The target is a DUF1801 domain-containing protein from the Terrabacteria group.

Target sequence: MSTNTDSGPRPEQFQELIARFDPRVGEFAVEARALILDVMPRAVELVWPNQGTASYGTGPRKMSEHFCYLSLFPRYLRLGFYYGTELPDPEHLLIDGGGKLMRSMKITNTDQLHRPAVRTLIELATTHRVPPLPRG

Starting minibinder sequence: DEELEEIFEEIARLFNILFKIIRKLISEAKRRGEKEAEEIFEELYEILHDAYMEFIEEREEALQ

Predicted complex (target, then binder):
């Protein structure tokens, strides 16, 4: 088992996060996380169990170095993008969120995460306004 | 700008407290079968989360 001392995924903190929510929503979050980490296996993961969020990027700073986030709600998951208003979204998936740049989509079943457009959004986000992962 | 960072940290602590309270209220409403209360608290959770994300956005702008 590789120890990721350079700010990689945080599985213990992620488990604490999902434990605070309905197990069905936890399943959505596990699958969404798996998709994000399949796109970027060494993503920096920051977890806030009390706020119900996990954030993914290439460094420690959310807005300047992160590309997407998971927000757990009592009945659903949001897959969000910090710069969602600027991402190409031809299927109009990102209709939720009230920030200047942040947009998200509601996940109410795991089949939504299997749509190719969702993976495409994540892939596009990894290079939109965020620096590349350090090689170290 | 140490004072500004301390203010943002205090606001973040308040959000943490509110998230905990609302999650407890949702859990209790579910346990009691109080569907209307549960729906209200779930809506409050959504409002709180949106405010939290906006606070994060504003904090990043202010500390640049």
């Amino acid at each position: 088992m590789s120890t990721n001392t350079d700010s990689g995924p945080r599985p213990e903190q992620f488990q604490e996060l999902i434990a605070r929510f309905d197990p069905r929503v936890g399943e959505f979050a596990v699958e969404a996380r798996a998709l994000i980490l399949d796109v970027m296996p060494r993503a920096v993961e920051l977890v806030w169990p009390n706020q119900g969020t996990a954030s993914y990027g290439t460094g420690p700073r959310k807005m300047s170095e992160h590309f997407c986030y998971l927000s757990l709600f009592p009945r659903y998951l949001r897959l969000g993008f910090y710069y969602g208003t600027e991402l190409p979204d031809p299927e109009h998936l990102l209709i939720d969120g009230g920030g200047k740049l942040m947009r998200s989509m509601k996940i109410t079943n795991t089949d939504q995460l299997h749509r190719p457009a969702v993976r495409t959004l994540i892939e596009l986000a990894t290079t939109h306004r965020v620096p590349p992962l350090p090689r170290g | 700008d140490e004072e500004l960072e301390e203010i943002f940290e205090e606001i973040a602590r308040l959000f943490n407290i509110l998230f905990k309270i609302i999650r407890k209220l949702i859990s209790e409403a579910k346990r009691r079968g109080e569907k209307e209360a549960e729906e209200i608290f779930e809506e409050l959770y959504e409002i709180l989360h949106d405010a939290y994300m906006e606070f994060i956005e504003e904090r990043e702008e202010a500390l640049q």

All structures and effects on binding described here were computed with a model, and none was measured.

The first design combined F19I and E57D, and was predicted to bind far more weakly than the starting sequence, which remained the working design. On the binder's first helix, Phe19 had rested against target Asn50 and Gln51, which isoleucine hardly reached. On the second helix, Asp57 kept the glutamate's hydrogen bonds to the backbone of target Lys100 and Leu101, but lay against Leu101 instead of Lys100. Lost reach at either site could have been responsible.

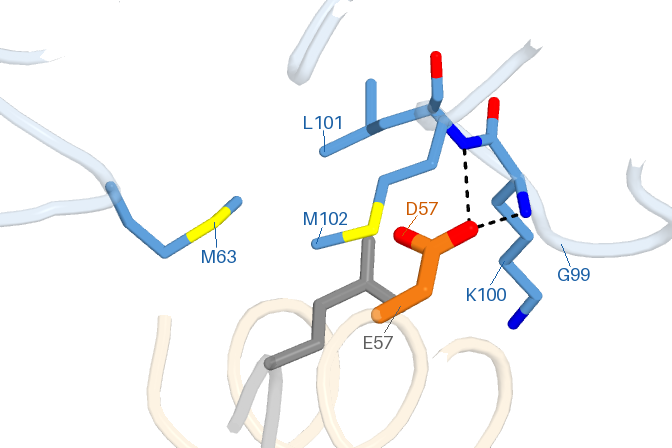
E57D, with the old side chain in gray, the new one in orange, and target residues including Lys100, Leu101 and Met102 in blue. In every panel, a dashed line is a polar contact in that particular model; some don't hold up in repeat predictions, and the text doesn't count them.

The D50N design showed essentially unchanged binding in the prediction and was not kept. Binder Asp50, on the second helix, had formed a salt bridge with target Arg78, and asparagine replaced it with a hydrogen bond. The negative charge appeared to be dispensable.

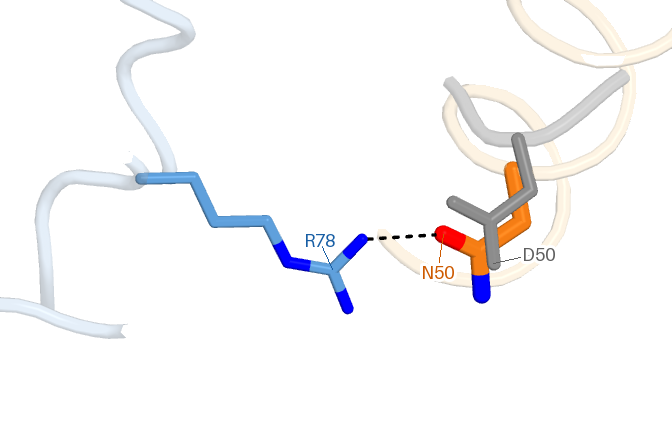
D50N beside target Arg78.

With the working design as the baseline, F19Y raised the predicted affinity and was carried forward. Tyrosine lay against target Asn50 and Gln51 just as phenylalanine had, while binder Asn16 gained a hydrogen bond to Gln51 and binder Glu57 met target Met102. A ring with a polar edge may have suited these amide side chains better, although no hydrogen bond from the tyrosine itself was seen.

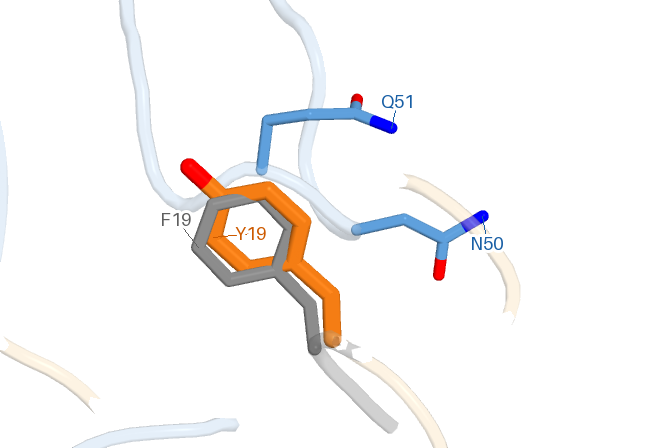
F19Y with target Asn50 and Gln51.

The next design paired Y52E with M53L, and the working design was by far the better predicted binder of the two. Both second-helix positions kept their partners, Glu52 meeting target Gln51 and Leu53 meeting target Tyr69 and Met102. Elsewhere, however, binder Asn16 and Arg23 lost hydrogen bonds to target Asn50, and binder Tyr45 left target Pro74. Losing the broad ring or the flexible methionine may have changed how the helices sat.

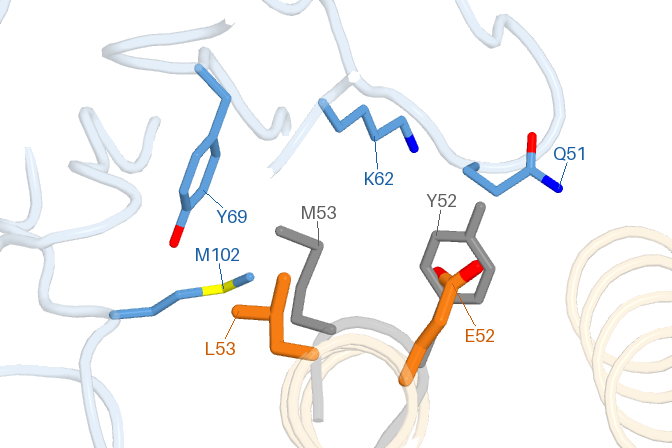
Y52E and M53L with target Gln51, Lys62, Tyr69 and Met102.

The E60H design showed about the same modelled binding and was set aside. Near the end of the second helix, histidine touched target Met63 as glutamate had. Binder Glu57 gained contact with target Leu101 while binder Glu58 lost its salt bridge to target Lys100, changes that may have offset each other.

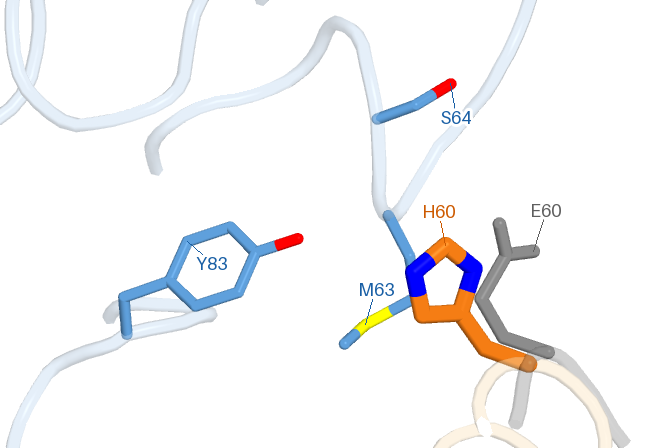
E60H near target Met63, Ser64 and Tyr83.

Together, I11L, Y19H and E60H increased the predicted affinity, and all three entered the working design. Position 11 made no lasting contact with the target before or after. His19 stayed against target Gln51 but gave up Asn50, His60 reached target Ser64 as well as Met63, and binder Tyr52 gained a hydrogen bond to target Lys62. Since E60H alone had been neutral, the gain probably involved at least one of the other mutations, but it could not be assigned to either.

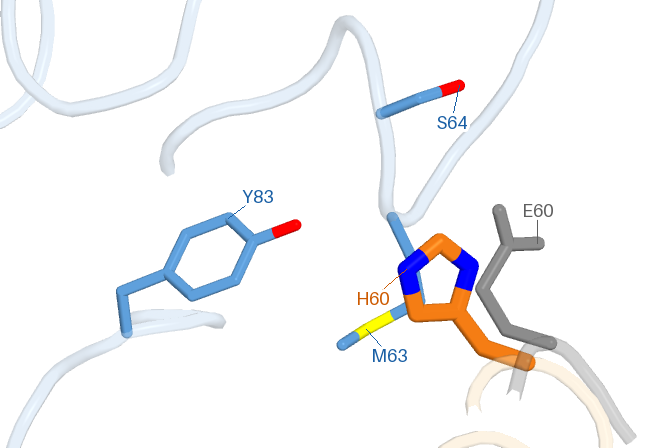
E60H in the triple mutant, with target Met63, Ser64 and Tyr83.

Between the working design and one carrying R23M, Y52V and E57W, the prediction strongly favored the working design. Met23, on the first helix, kept contact with target Phe21 but lost the arginine's hydrogen bonds to the backbone of target Pro49 and Asn50. Val52 scarcely reached target Gln51 and could not bond to Lys62. Trp57 abandoned the backbone of target Lys100 and Leu101 for a patch including Met63, Tyr82 and Tyr83, and the binder shifted on the target. The new nonpolar contacts apparently did not make up for the lost polar ones.

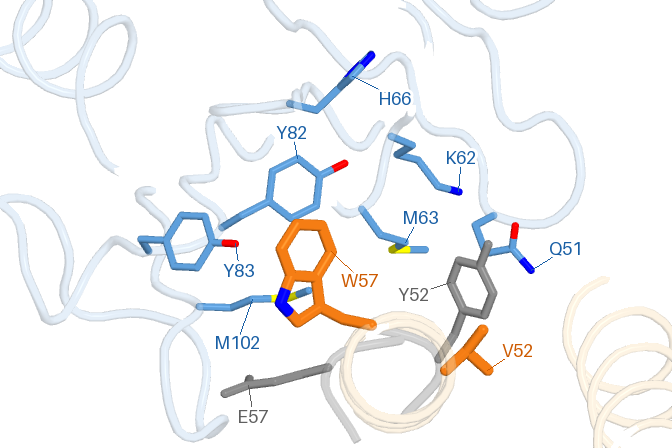
Y52V and E57W with target residues including Gln51, Lys62, Met63, Tyr82 and Tyr83.

The design with E46Y and E54P showed greatly reduced predicted binding and was dropped. Binder Glu46 had lain against target Phe73 and hydrogen-bonded to Tyr76, whereas binder Glu54 only brushed target Gly98. The model could not place this variant reliably, so its contacts were unknown. Proline lacks the backbone NH that a helix needs and may have disrupted the second helix, though the bulky tyrosine could also have contributed.

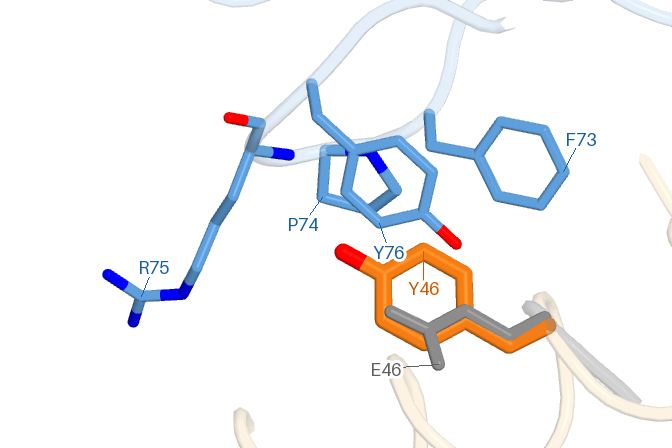
E46Y, with the variant laid onto the earlier design's pose, near target Phe73, Pro74, Arg75 and Tyr76.

Relative to the working design, E10R with E42F raised the computed affinity, and both were retained. Neither residue at position 10 held a contact with the target. On the second helix, Phe42 gave up the glutamate's salt bridge to target Arg75 but spread across Pro74, Arg75 and Tyr76, a surface well suited to an aromatic ring. Binder Glu39 took up a salt bridge with Arg75, and binder Ile26 met Pro74. These contacts made E42F the likelier cause, although it was never tested alone.

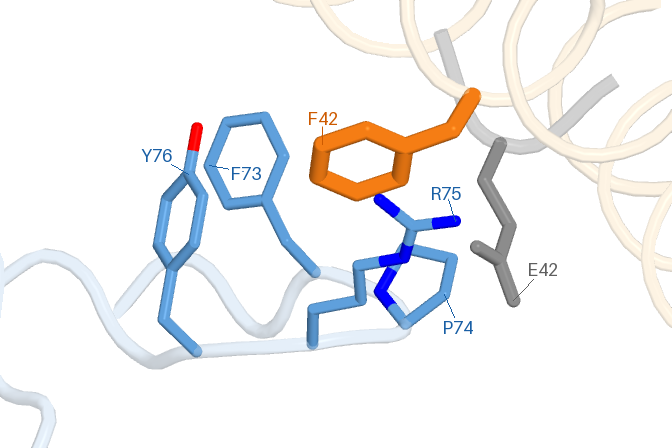
E42F with target Phe73, Pro74, Arg75 and Tyr76.

The A12Q design and the working design came out about even as predicted binders, so alanine stayed. On the first helix, both alanine and glutamine only grazed target Gln51, and the longer side chain found no new partner.

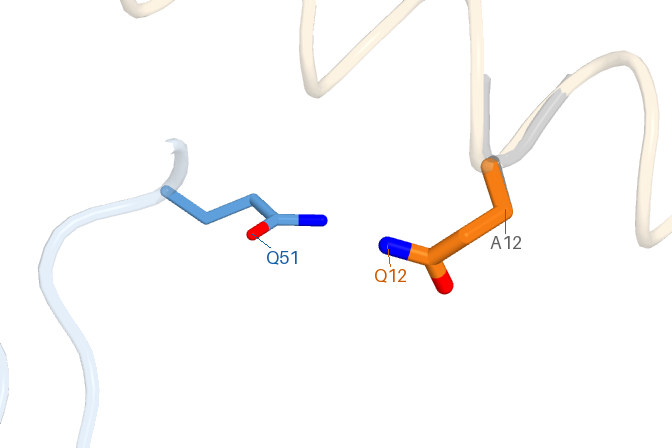
A12Q near target Gln51.

The H19R design showed weaker binding in the model and was not adopted. Arginine kept the contact with target Gln51 and added a hydrogen bond to the backbone of target Asn50, but neighboring binder Asn16 lost its hold on both residues. The long, flexible side chain may have fitted this loop less well than a compact ring, despite the added bond.

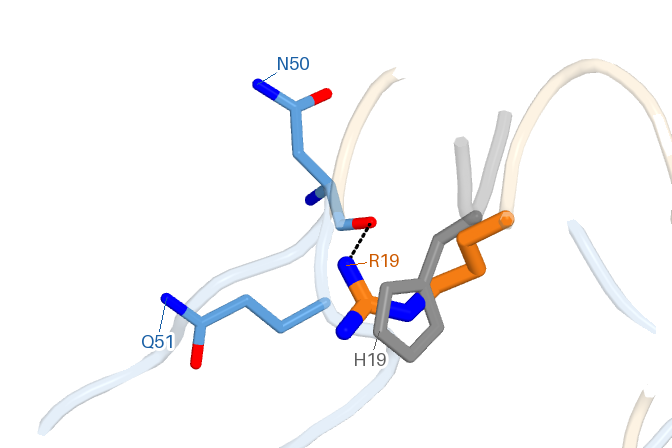
H19R with target Asn50 and Gln51.

Combining R23I, E38F and E39Q lowered the predicted affinity from that of the working design. Ile23 lost the hydrogen bonds to the backbone of target Pro49 and Asn50 and only skimmed Phe21. At the start of the second helix, both glutamates lost their salt bridges to target Arg75, with Phe38 lying against Pro74 and Arg75 and Gln39 keeping a hydrogen bond to Arg75. Removing Arg23 also ended its proximity to the like-charged target Arg20, but any relief was apparently outweighed.

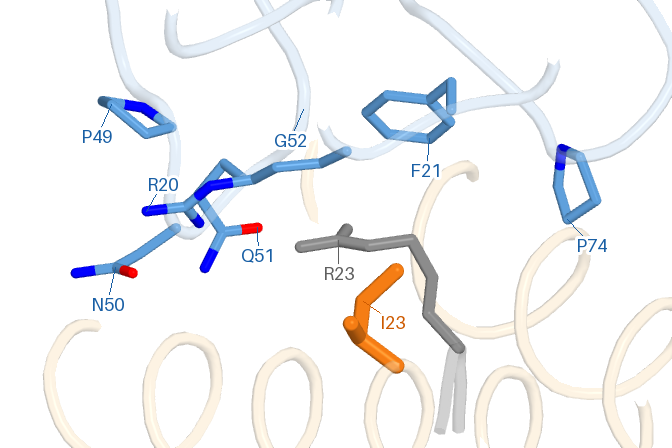
R23I with target residues including Arg20, Phe21, Pro49 and Asn50.

Set against a design with E38D and F42Y, the working design was again the better predicted binder. Asp38 kept the negative charge but had no stable partner, presumably being too short to reach target Arg75. Tyr42 still covered target Pro74 and Arg75 but no longer touched Tyr76. Both mutations were conservative, yet each gave up a contact, and their effects could not be separated.

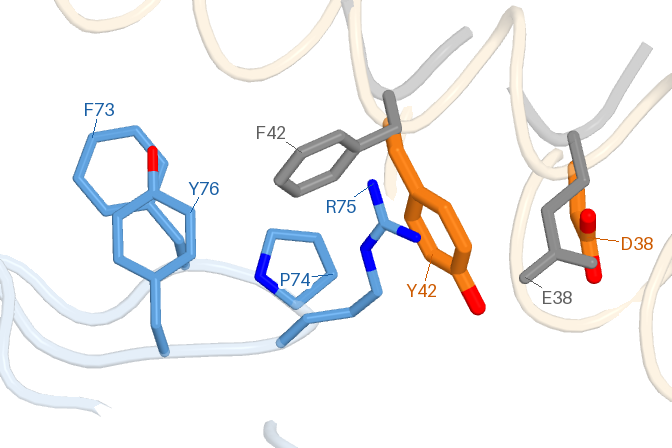
E38D and F42Y with target Phe73, Pro74, Arg75 and Tyr76.

The E54D design showed little change in predicted binding, and glutamate was kept. Binder Glu54 had been at the fringe of target Gly98 and Gly99, and aspartate just brushed Gly99. There seemed to be little for a shorter side chain to lose.

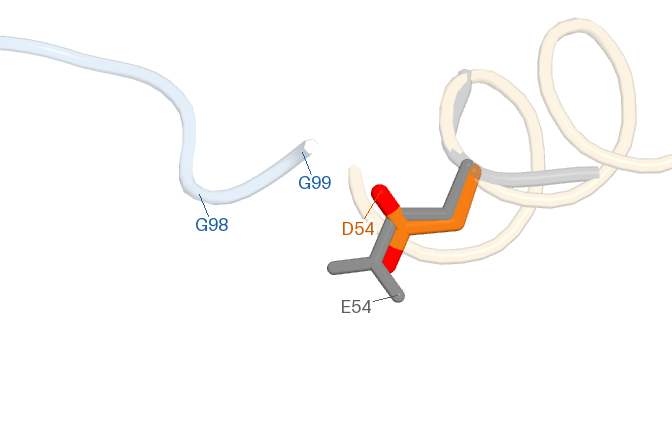
E54D near target Gly98 and Gly99.

N16G lifted the modelled affinity above that of the working design and was carried forward. Binder Asn16 had touched target Asn50 and Gln51 and hydrogen-bonded to Asn50, whereas glycine made only glancing contact. One helical turn away, however, the backbone of binder Ala12 gained a hydrogen bond to Gln51. Removing the side chain may have let the first helix settle closer to the target loop, even though glycine usually destabilizes a helix.

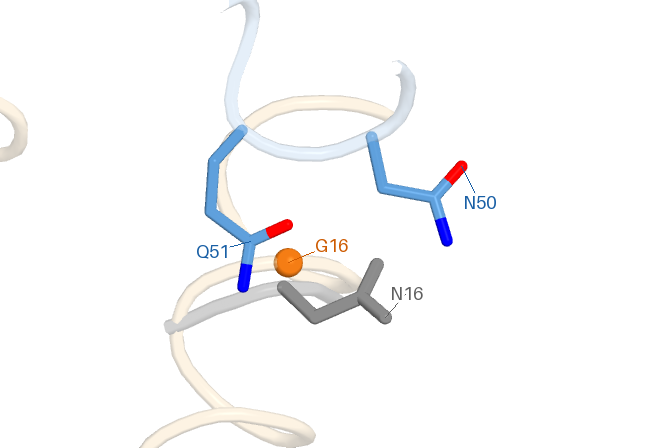
N16G with target Asn50 and Gln51.

A design with E38M and M53F was predicted to be a poorer binder than the working design. Met38 lost the salt bridge to target Arg75 and found nothing lasting in its place. Phe53 kept target Tyr69 and Met102 and added Thr53, but binder Phe42 lost target Tyr76 and binder Glu57 lay less closely against target Lys100. The missing charge, the rigid ring or both could have caused the decline.

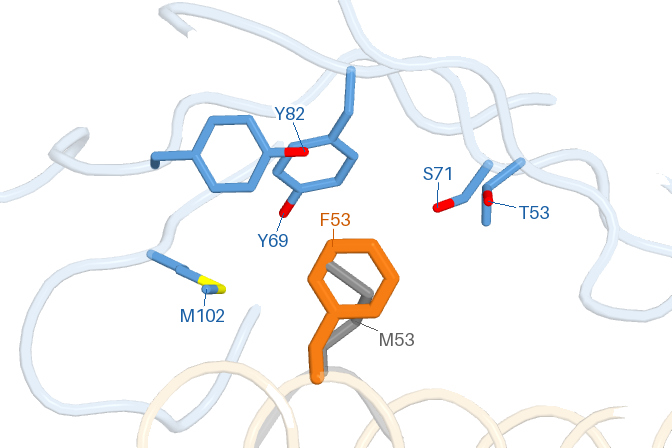
M53F with target residues including Thr53, Tyr69 and Met102.

The H19N design showed reduced predicted binding, so histidine stayed. Asparagine still touched target Gln51 and added a hydrogen bond to its backbone, so the contacts did not readily explain the loss. As with arginine, a new hydrogen bond failed to compensate for removing the histidine, which suggested that the flat ring itself mattered.

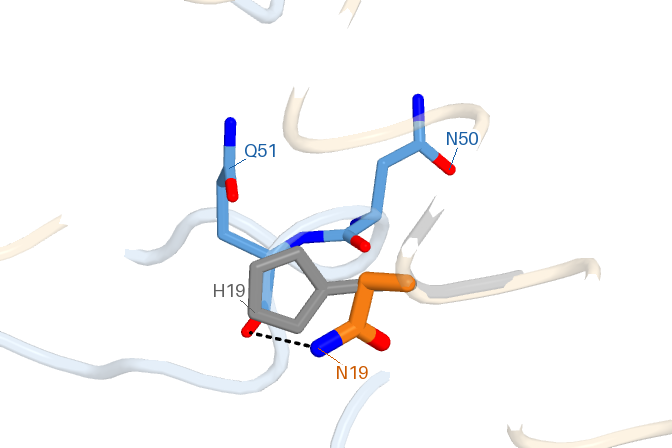
H19N with target Asn50 and Gln51.

E39D with D50L left the computed affinity near the baseline, and neither mutation was kept. Asp39 preserved the salt bridge to target Arg75. Binder Leu50 exchanged the salt bridge to target Arg78 for contact with target Gly97 and Gly98. This agreed with D50N in suggesting that position 50 did not need a charge.

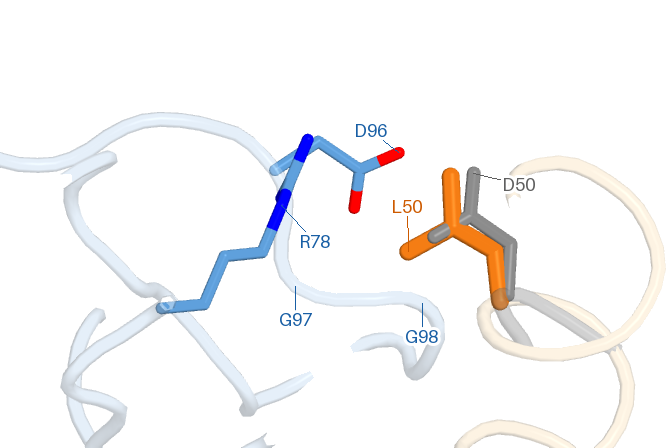
D50L with target Arg78, Asp96, Gly97 and Gly98.

The best design overall carried E10R, I11L, N16G, F19H, E42F and E60H. It was predicted to bind far better than the starting sequence, and its interface was modelled with confidence.

Final sequence: DEELEEIFERLARLFGILHKIIRKLISEAKRRGEKEAEEIFFELYEILHDAYMEFIEERHEALQ

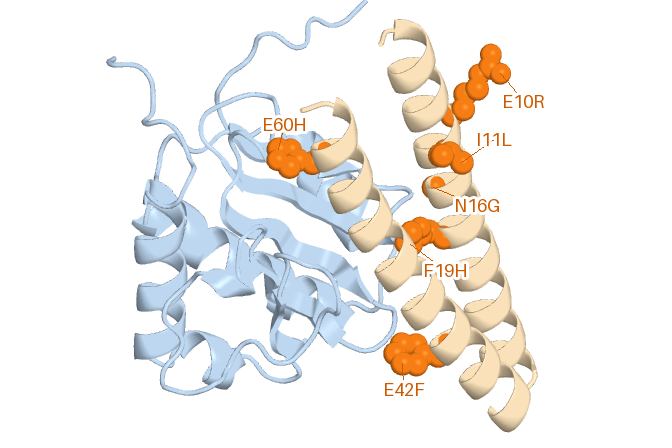
The final complex, with the target in pale blue, the binder in pale orange and the side chains that differ from the start as orange spheres.

Along the binder's first helix, the predictions favored a close fit to the target loop from Pro49 to Gln51. That meant glycine rather than asparagine at position 16 and a ring with some polarity, histidine or tyrosine, at 19, where arginine and asparagine did worse. The better designs also kept Arg23, which bonded to the loop's backbone.

Along the second helix, they favored phenylalanine at 42 over target Pro74, Arg75 and Tyr76, with acidic residues at 38 and 39 reaching Arg75. Position 38 appeared to need glutamate's length, while 39 accepted aspartate. Farther along, the favored set was Glu46 at target Tyr76, Tyr52 at Gln51 and Lys62, Met53 against Tyr69 and Met102, and Glu57 bonding to the backbone from Lys100 to Met102. These preferences came from combined mutations and were therefore less certain. Binder Tyr45 and His49 lay against target Phe73 but were never varied.

Binder positions 12, 50, 54 and 60 tolerated at least some substitution. The predictions argued against designs that put proline within the second helix, removed the ring at 19 or 52, or traded the polar contacts of Arg23, Glu38 and Glu57 for nonpolar side chains.